Side-chain substitutions in a nanobody modelled against an arthropod barrier-to-autointegration factor-like protein

The surface covered by the binder was a largely hydrophobic patch on an arthropod barrier-to-autointegration factor-like protein. It comprised one face of a central helix, the end of the last helix with the C-terminal residue, and a loop nearer the N terminus. All structures and outcomes described here came from computation, and none was measured in an assay.

Target sequence: MSNEDDDDSVMSSTSQKHRNFASEPMGDKGVNELAGIGEVLSKRLEAKGFDKAYVVLGQFLVLKKHEELFIDWMKDICSANTKQASECYHCISDWCDEFL

Starting binder, a 125-residue nanobody (VHH): QVQLVESGGGVVQTGDSLMLSCTVSGHIDDILLMGWFRQTPRKQREFVAAIFEPVDVEIYGNSVKGRFTVSRDNAKNMVYLRMNSLKPEDTAVYFCAVLEDPRFLSVKDEGFDYWGQGTQVTVSS

A model of the two together, with the target as the first chain:
Amino acid sequence: MSNEDDDDSVMSSTSQKHRNFASEPMGDKGVNELAGIGEVLSKRLEAKGFDKAYVVLGQFLVLKKHEELFIDWMKDICSANTKQASECYHCISDWCDEFL
Amino acid sequence: QVQLVESGGGVVQTGDSLMLSCTVSGHIDDILLMGWFRQTPRKQREFVAAIFEPVDVEIYGNSVKGRFTVSRDNAKNMVYLRMNSLKPEDTAVYFCAVLEDPRFLSVKDEGFDYWGQGTQVTVSS
Repeated sequence: MSNEDDDDSVMSSTSQKHRNFASEPMGDKGVNELAGIGEVLSKRLEAKGFDKAYVVLGQFLVLKKHEELFIDWMKDICSANTKQASECYHCISDWCDEFL
Repeated sequence: QVQLVESGGGVVQTGDSLMLSCTVSGHIDDILLMGWFRQTPRKQREFVAAIFEPVDVEIYGNSVKGRFTVSRDNAKNMVYLRMNSLKPEDTAVYFCAVLEDPRFLSVKDEGFDYWGQGTQVTVSS
């Protein structure tokens, strides 16, 4: 629970989550391992069927990797703020650049 | 047992089009990527194109973007590669491949579980 972005998303250690996620195959990782996604957002995403990181990858690809569309989707689906959604976007984008 | 069988290879001229087919038979329950690699004599296998099956989205290698199209026919368990504007550097053995394990999700060949025997495409100048 030492997550991440409850009161201050700037203090969430997001750069370390980003590096950890983007440096290896996605595997069966939970959505909470994506940068910008803490426990609150992960529970909301899970409730909508987005429990694994690769399901969020699917949505990213459907949106054709467009940052603005992905940010808007995150705001709509799980009430992410712009910073959280942008961190998640760049985390998945960097993963894709290496692995897809 | 799962089998992938490619067809449609052959000898064509620069600028021609060609369509490859791959039939998937047997039990594959949870496909993540279904697509195509190619191998030339001097290089490792190169990713060409695939469909990310959960959301039916096409992924292309940089060398073929805009020229090749991957598609599928779920009723027949087939995947296709339409190759337009062929160049001599497209000459290769083309392999159909399937990835089903999310732990290895990538377009690198190491993660793909099932492979066809390949079909030769030769593009003459």

Residues were numbered sequentially along each chain, without an antibody numbering scheme. In the binder's CDR2, F52, V55 and V57 lay against the target's central helix, and I59 against its terminal L100. In CDR3, P102 and R103 met the target's loop at G27, while residues 105 to 108 ran along its C-terminal end. All substitutions were in the binder. Each mutant was made from, and compared with, the working design, meaning the best so far, initially the starting binder.

R103S with K108Y was expected to lower affinity for the target. R103 had rested on target G27, and K108 had formed a salt bridge with target E98. The mutant could not be placed confidently, so its contacts were unknown. Both substitutions removed a positive charge, and the loss of a partner for E98 was a plausible cost.

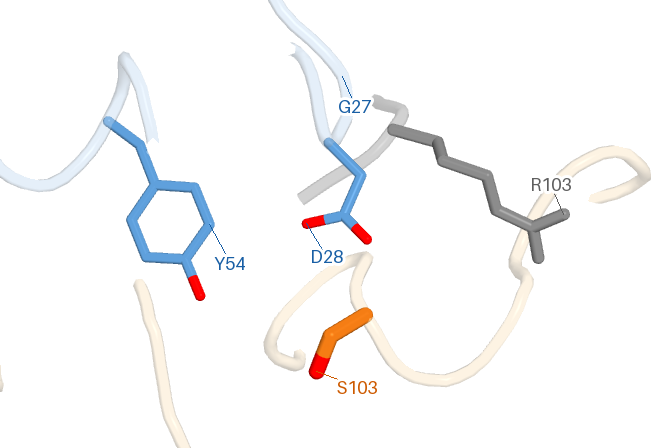
R103S overlaid on the earlier pose near target G27, D28 and Y54, with the old side chain gray, the new one orange and target residues blue. Each close-up shows one of several predicted models, with close polar atoms joined by dashes; some don't hold up in repeat predictions, and the text doesn't count them.

The binder bearing F52V and L105W was predicted to engage the target less tightly than the working design. F52 had covered target L57, G58 and L61, and L105 had leaned on target W95. No reliable pose emerged. Valine may have been too short to span the helix face, or tryptophan too bulky beside W95.

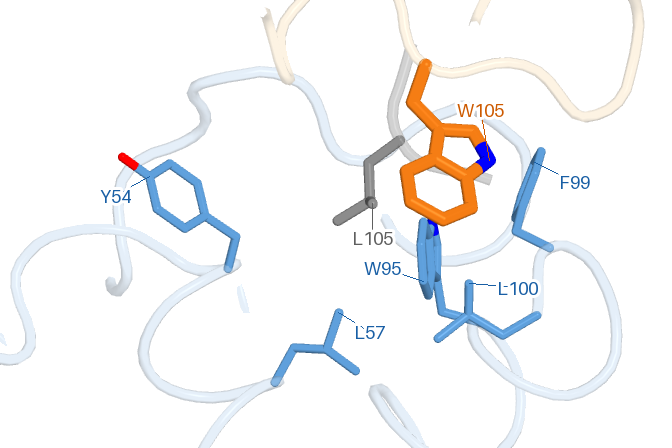
L105W overlaid on the earlier pose, with target Y54, L57, W95, F99 and L100.

For F52Y, P102L and L105N together, the model indicated impaired binding. P102 had touched target G27 and Y54 and made a backbone hydrogen bond to G27. Leucine freed a backbone that proline had constrained, while the other substitutions brought polar groups to hydrophobic contacts. With the pose uncertain, these effects could not be separated.

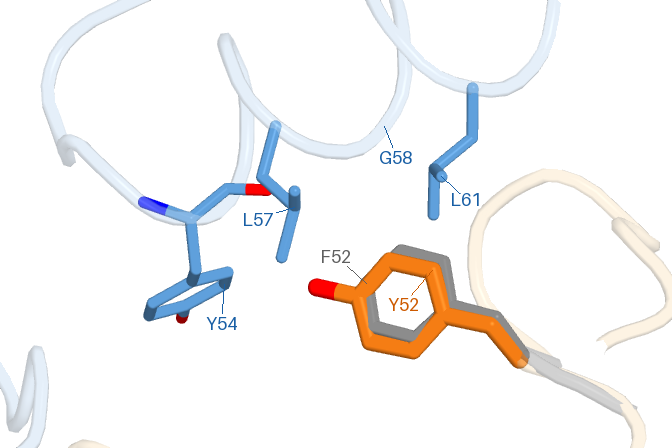
F52Y overlaid on the earlier pose, with target Y54, L57, G58 and L61.

The pair P102F and S106T was classed as affinity-reducing in the prediction. Phenylalanine put a large ring where proline had met target G27 and Y54, and threonine added a methyl group where serine had lain against target F99. Crowding at either site was possible, but no dependable pose was available to show it.

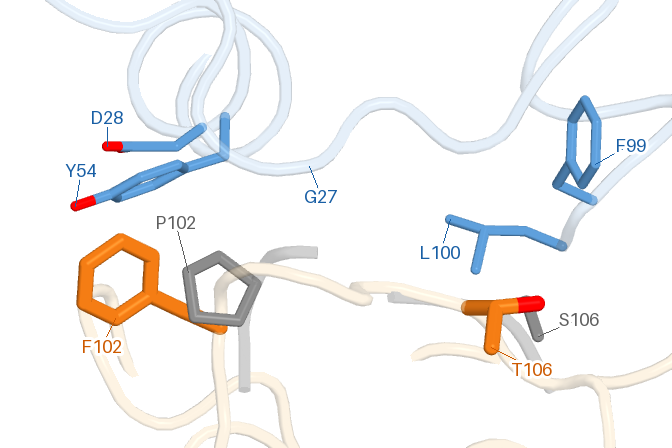
P102F and S106T, with target G27, D28, Y54, F99 and L100.

Carrying F52L and L105E, the binder formed a weaker predicted interaction than the working design, and its placement was unresolved. Leucine kept position 52 hydrophobic but offered less surface to target L57, G58 and L61. Glutamate put a charge where leucine had met target W95, probably a poor exchange because burying a carboxylate costs it its hydration.

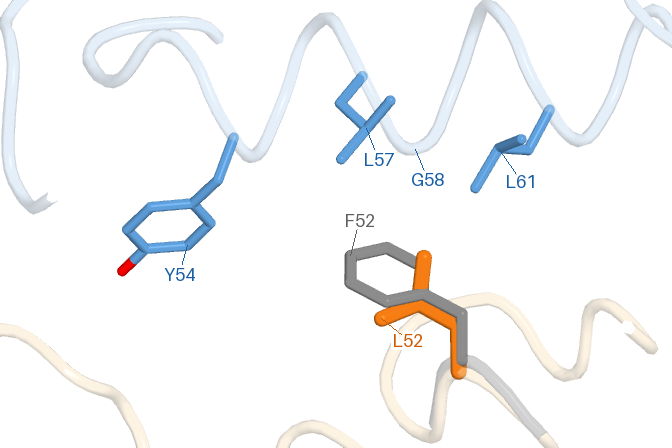
F52L overlaid on the earlier pose, with target Y54, L57, G58 and L61.

Introduced into the working design, L105F, S106T and K108R loosened predicted binding. The original residues had contacted target W95, F99 and E98, respectively. Each replacement kept the general chemistry but was larger, and the segment may not have accommodated all three. The model settled on no clear arrangement that could identify the cause.

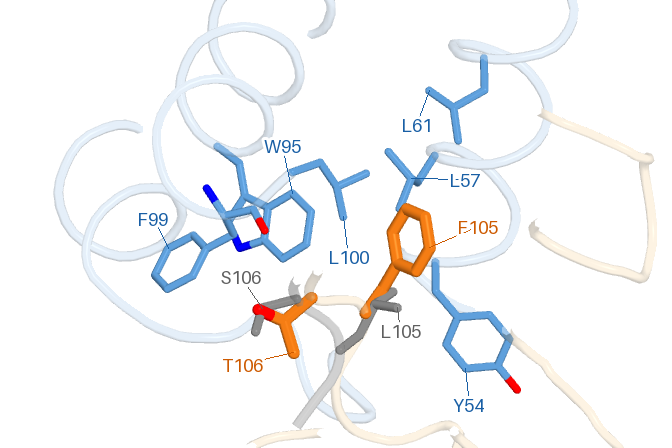
L105F and S106T overlaid on the earlier pose, with target residues including W95, F99 and L100.

V57T, P102R and S106G were together expected to lower affinity, and they yielded no trustworthy pose. Threonine introduced a hydroxyl where valine had touched target L61 and V62. Arginine brought a long, charged chain to the site beside target Y54, and glycine removed the side chain next to target F99. Poorer packing or a more flexible CDR3 could have accounted for the result.

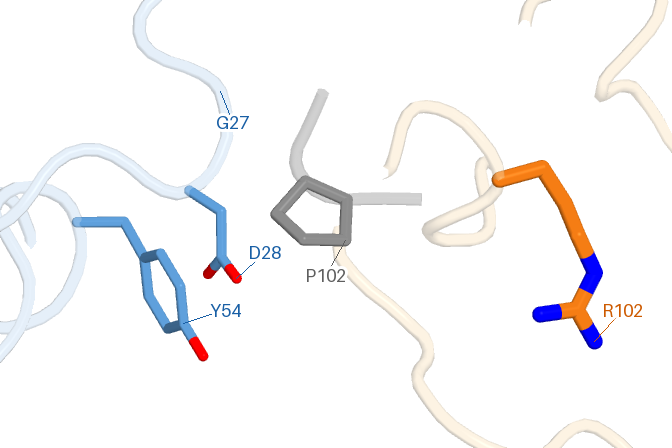
P102R overlaid on the earlier pose, with target G27, D28 and Y54.

The binder bearing P102I and R103Q was predicted to engage the target far more tightly than the working design, and it took over that role. I102 still lay against target G27 and Y54, although the backbone hydrogen bond to G27 was gone. Q103 only grazed target P25, G27 and D28, and binder F52 lost contact with target G58. These contacts did not explain the gain. Isoleucine's branched hydrocarbon may have suited the face of the target's Y54 ring, but neither substitution was tested alone.

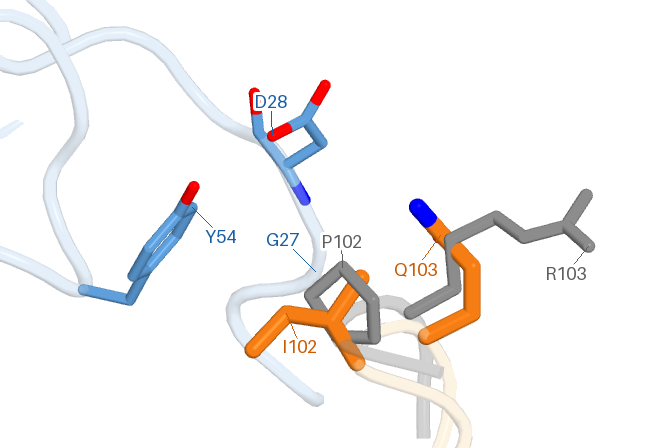
P102I and R103Q, with target G27, D28 and Y54.

For F52L, I59V and S106K, the model indicated severely impaired binding. In the working design, these positions touched target L61, L100 and F99, respectively. The mutant shortened two hydrophobic side chains and put a long, charged one beside an aromatic ring. Any of these might have disturbed packing, and no convincing pose was found.

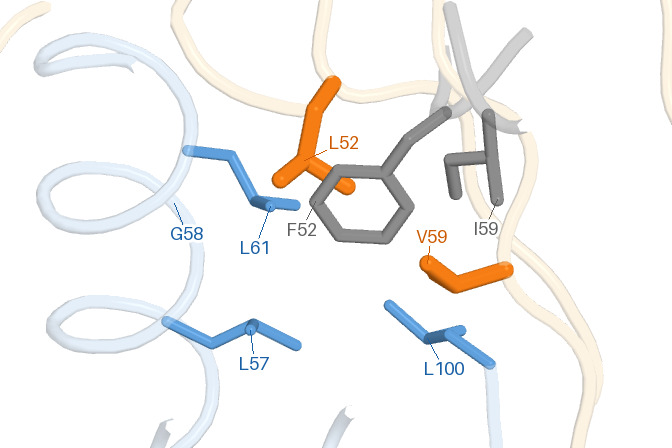
F52L and I59V, with target L57, G58, L61 and L100.

The combination of F52M, V55P and I102V was classed as strongly affinity-reducing in the prediction, and its contacts could not be assigned. Methionine replaced the rigid ring on target L61 with a flexible chain. Proline constrained the backbone where valine had met target G58 and V62, and position 102 lost a carbon beside target G27 and Y54. All three remained nonpolar, suggesting that shape mattered as well as hydrophobicity.

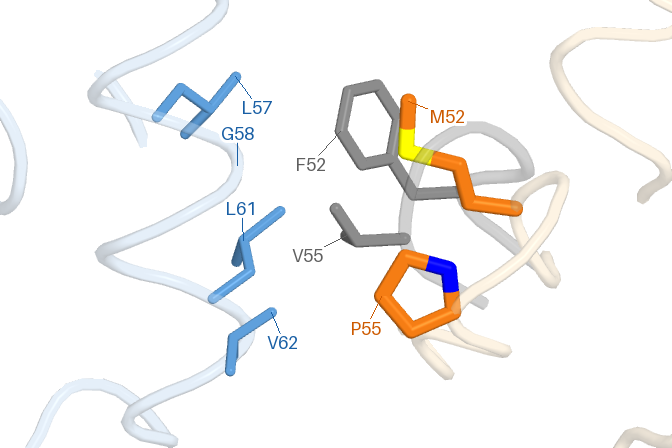
F52M and V55P overlaid on the earlier pose, with target L57, G58, L61 and V62.

Carrying V57A, I59N and L105D, the binder formed a much weaker predicted interaction than the working design. The original side chains had covered target L61, L100 and W95, respectively. Their replacements were small, polar and charged, in that order. The mutant had no well-defined pose, consistent with the removal of hydrophobic packing at three sites at once.

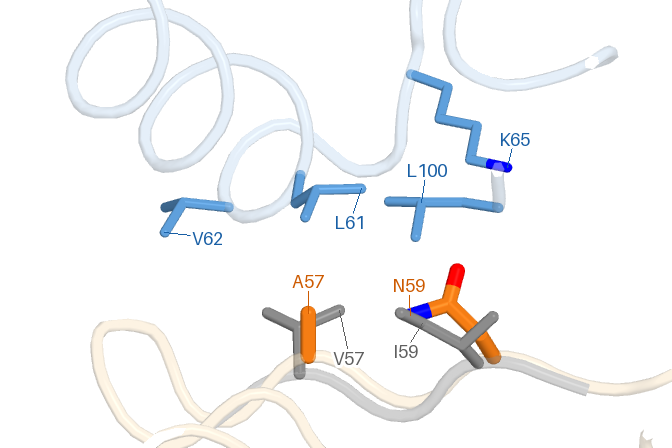
I59N and V57A overlaid on the earlier pose, with target L61, V62, K65 and L100.

Built into the working design, V55P, V57Y and L105I greatly loosened predicted binding. The two valines had sat against target G58, V62 and L61, where proline may have distorted CDR2 and tyrosine may have been too large. Isoleucine moved the branch point of the side chain facing target W95. The pose was too uncertain to distinguish these explanations.

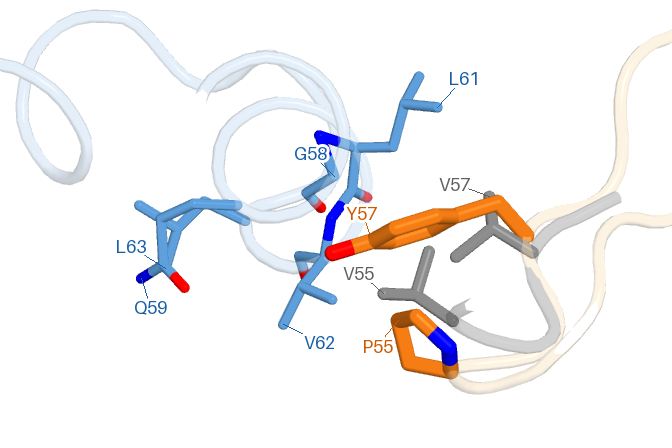
V57Y and V55P overlaid on the earlier pose, with target G58, Q59, L61, V62 and L63.

V107D with K108I was expected to lower affinity sharply. V107 had touched target L100 and made a backbone hydrogen bond to target F99, while K108 had paired with target E98. No credible pose was obtained. Isoleucine could not form that salt bridge, and aspartate probably brought an unfavorable negative charge near the target's acidic C-terminal end.

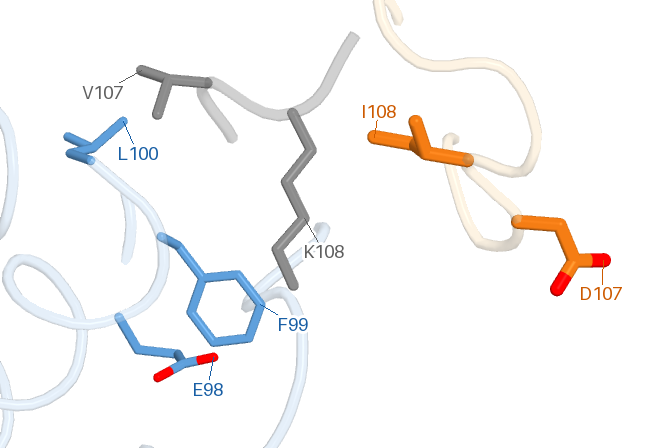
K108I and V107D overlaid on the earlier pose, with target E98, F99 and L100.

The binder bearing V55A, V57I and L105F was predicted to engage the target far less tightly than the working design. Alanine offered less surface to target G58 and V62, whereas isoleucine and phenylalanine added bulk at target L61 and W95. The complex could not be modelled with confidence, but the result suggested that these sites were sensitive to side-chain size.

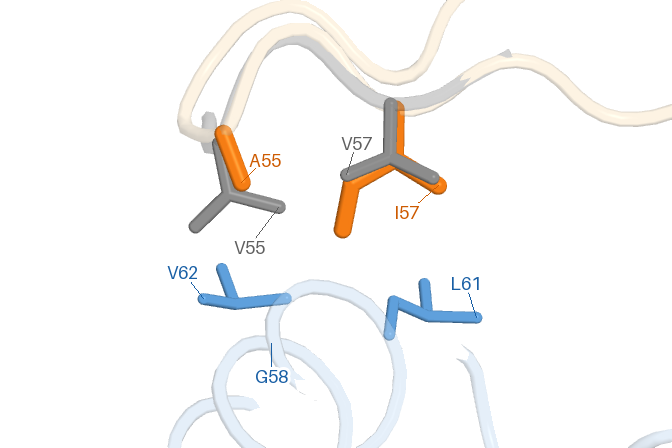
V57I and V55A overlaid on the earlier pose, with target G58, L61 and V62.

For F52S, L105M and V107L, the model indicated greatly impaired binding and left the binder's position uncertain. Serine removed the ring that had lain on target L61, the most drastic change and a plausible cause. Methionine and leucine also reshaped the side chains facing target W95 and L100, and may have contributed.

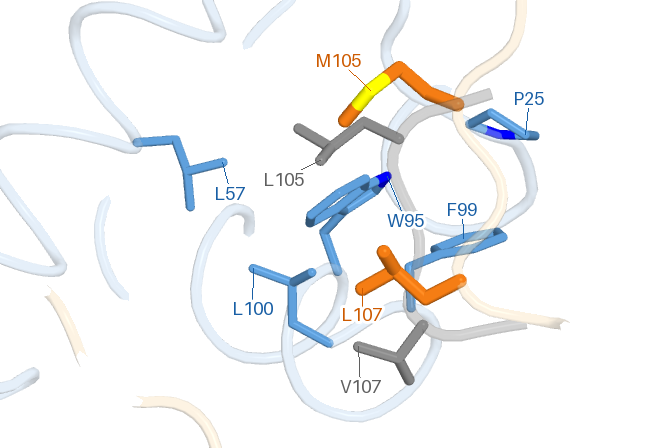
L105M and V107L overlaid on the earlier pose, with target residues including W95, F99 and L100.

The combination of E53V, V107T and K108R was classed as strongly affinity-enhancing in the prediction and became the working design. T107 kept valine's contact with target L100 and its backbone hydrogen bond to target F99, and added a hydrogen bond to the F99 backbone. Threonine has nearly the shape of valine but carries a hydroxyl, which plausibly suited this mix of hydrocarbon and exposed backbone. R108 retained the salt bridge to target E98 and also lay against F99, as a flat guanidinium group can. Position 53 had no persistent target contact before or after, and binder F52 regained target G58. No single substitution could be credited, and K108R had also appeared in a weaker mutant with L105F and S106T.

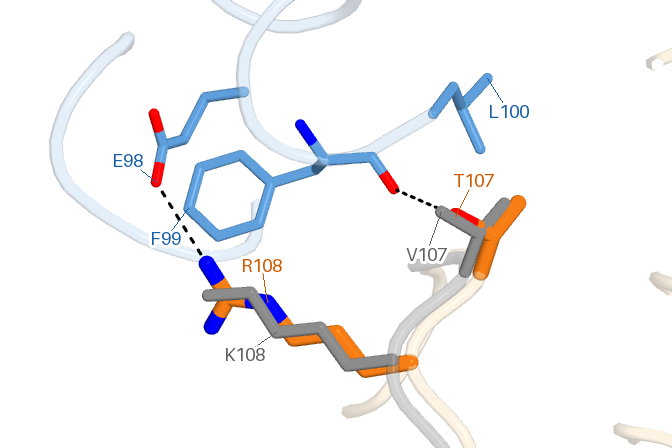
V107T and K108R, with target E98, F99 and L100.

Carrying D29S, L32V and P54L, the binder formed a stronger predicted interaction than the working design, and all three were carried forward. CDR1 positions 29 and 32 made no lasting target contact in either form. Binder P54 had made none either, but L54 reached target Y54. Binder F52 also gained target L57, while I102 lost target G27. Leucine's longer reach toward the aromatic ring was a reasonable explanation, although indirect effects from CDR1 could not be excluded.

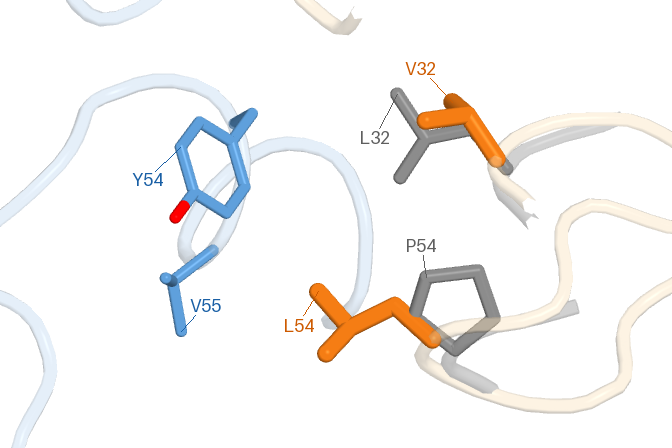
P54L and L32V, with target Y54 and V55.

Introduced into the working design, F52M and L105T greatly loosened predicted binding, leaving no secure pose. F52 had spanned target L57, G58 and L61, and methionine probably could not reproduce its broad, flat surface. Threonine was shorter and more polar than the leucine that had met target W95.

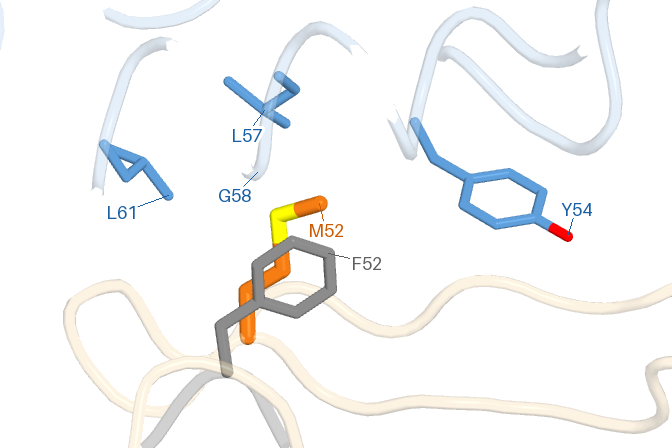
F52M, with target Y54, L57, G58 and L61.

F52M, S106Y and T107L were together expected to lower affinity substantially. Besides the loss of the ring at position 52, tyrosine put a bulky group where serine had fitted against target F99. Leucine removed the hydroxyl from T107, which by this stage hydrogen-bonded to the backbones of target F99 and L100. The mutant's contacts could not be determined, so these remained possible causes only.

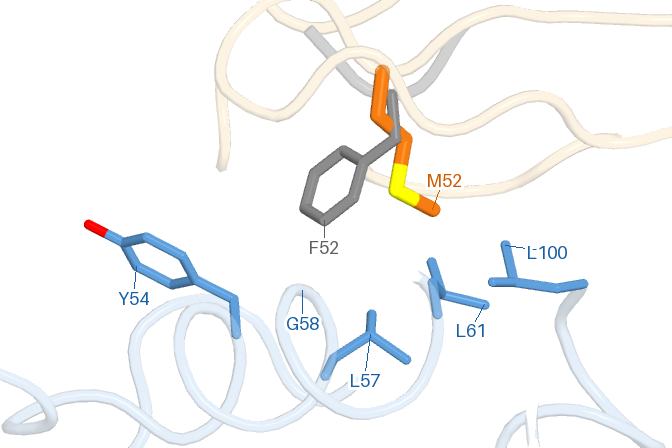
F52M overlaid on the earlier pose, with target Y54, L57, G58, L61 and L100.

The best design overall carried D29S, L32V, E53V, P54L, P102I, R103Q, V107T and K108R. It was predicted to bind far better than the starting binder, with a confidently modelled interface in which Q103 hydrogen-bonded to target D28.

Final binder: QVQLVESGGGVVQTGDSLMLSCTVSGHISDIVLMGWFRQTPRKQREFVAAIFVLVDVEIYGNSVKGRFTVSRDNAKNMVYLRMNSLKPEDTAVYFCAVLEDIQFLSTRDEGFDYWGQGTQVTVSS

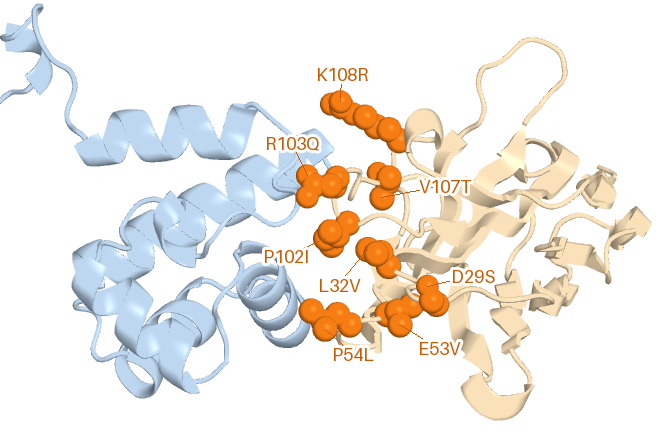
The whole final complex, with the target pale blue, the binder pale orange and the side chains that differ from the start as orange spheres.

The predictions favored closely fitted hydrophobic side chains over the target's central helix: binder F52 across target L57, G58 and L61, binder V55 and V57 over target G58, L61 and V62, and binder L54 and I102 against target Y54. At the target's C-terminal end they favored binder L105 on W95, the small S106 on F99 and I59 on L100. The preferred polar groups had specific partners, with binder Q103 at target D28, T107 at the terminal backbone and the positively charged R108 at E98.

The predictions disfavored mutants that put charges on the hydrophobic patch, removed the positive charge at binder position 108, or replaced binder F52, V55, V57, I59, L105 or S106, even conservatively. Because every mutant carried several substitutions, these preferences applied to combinations and remained inferences for any single position.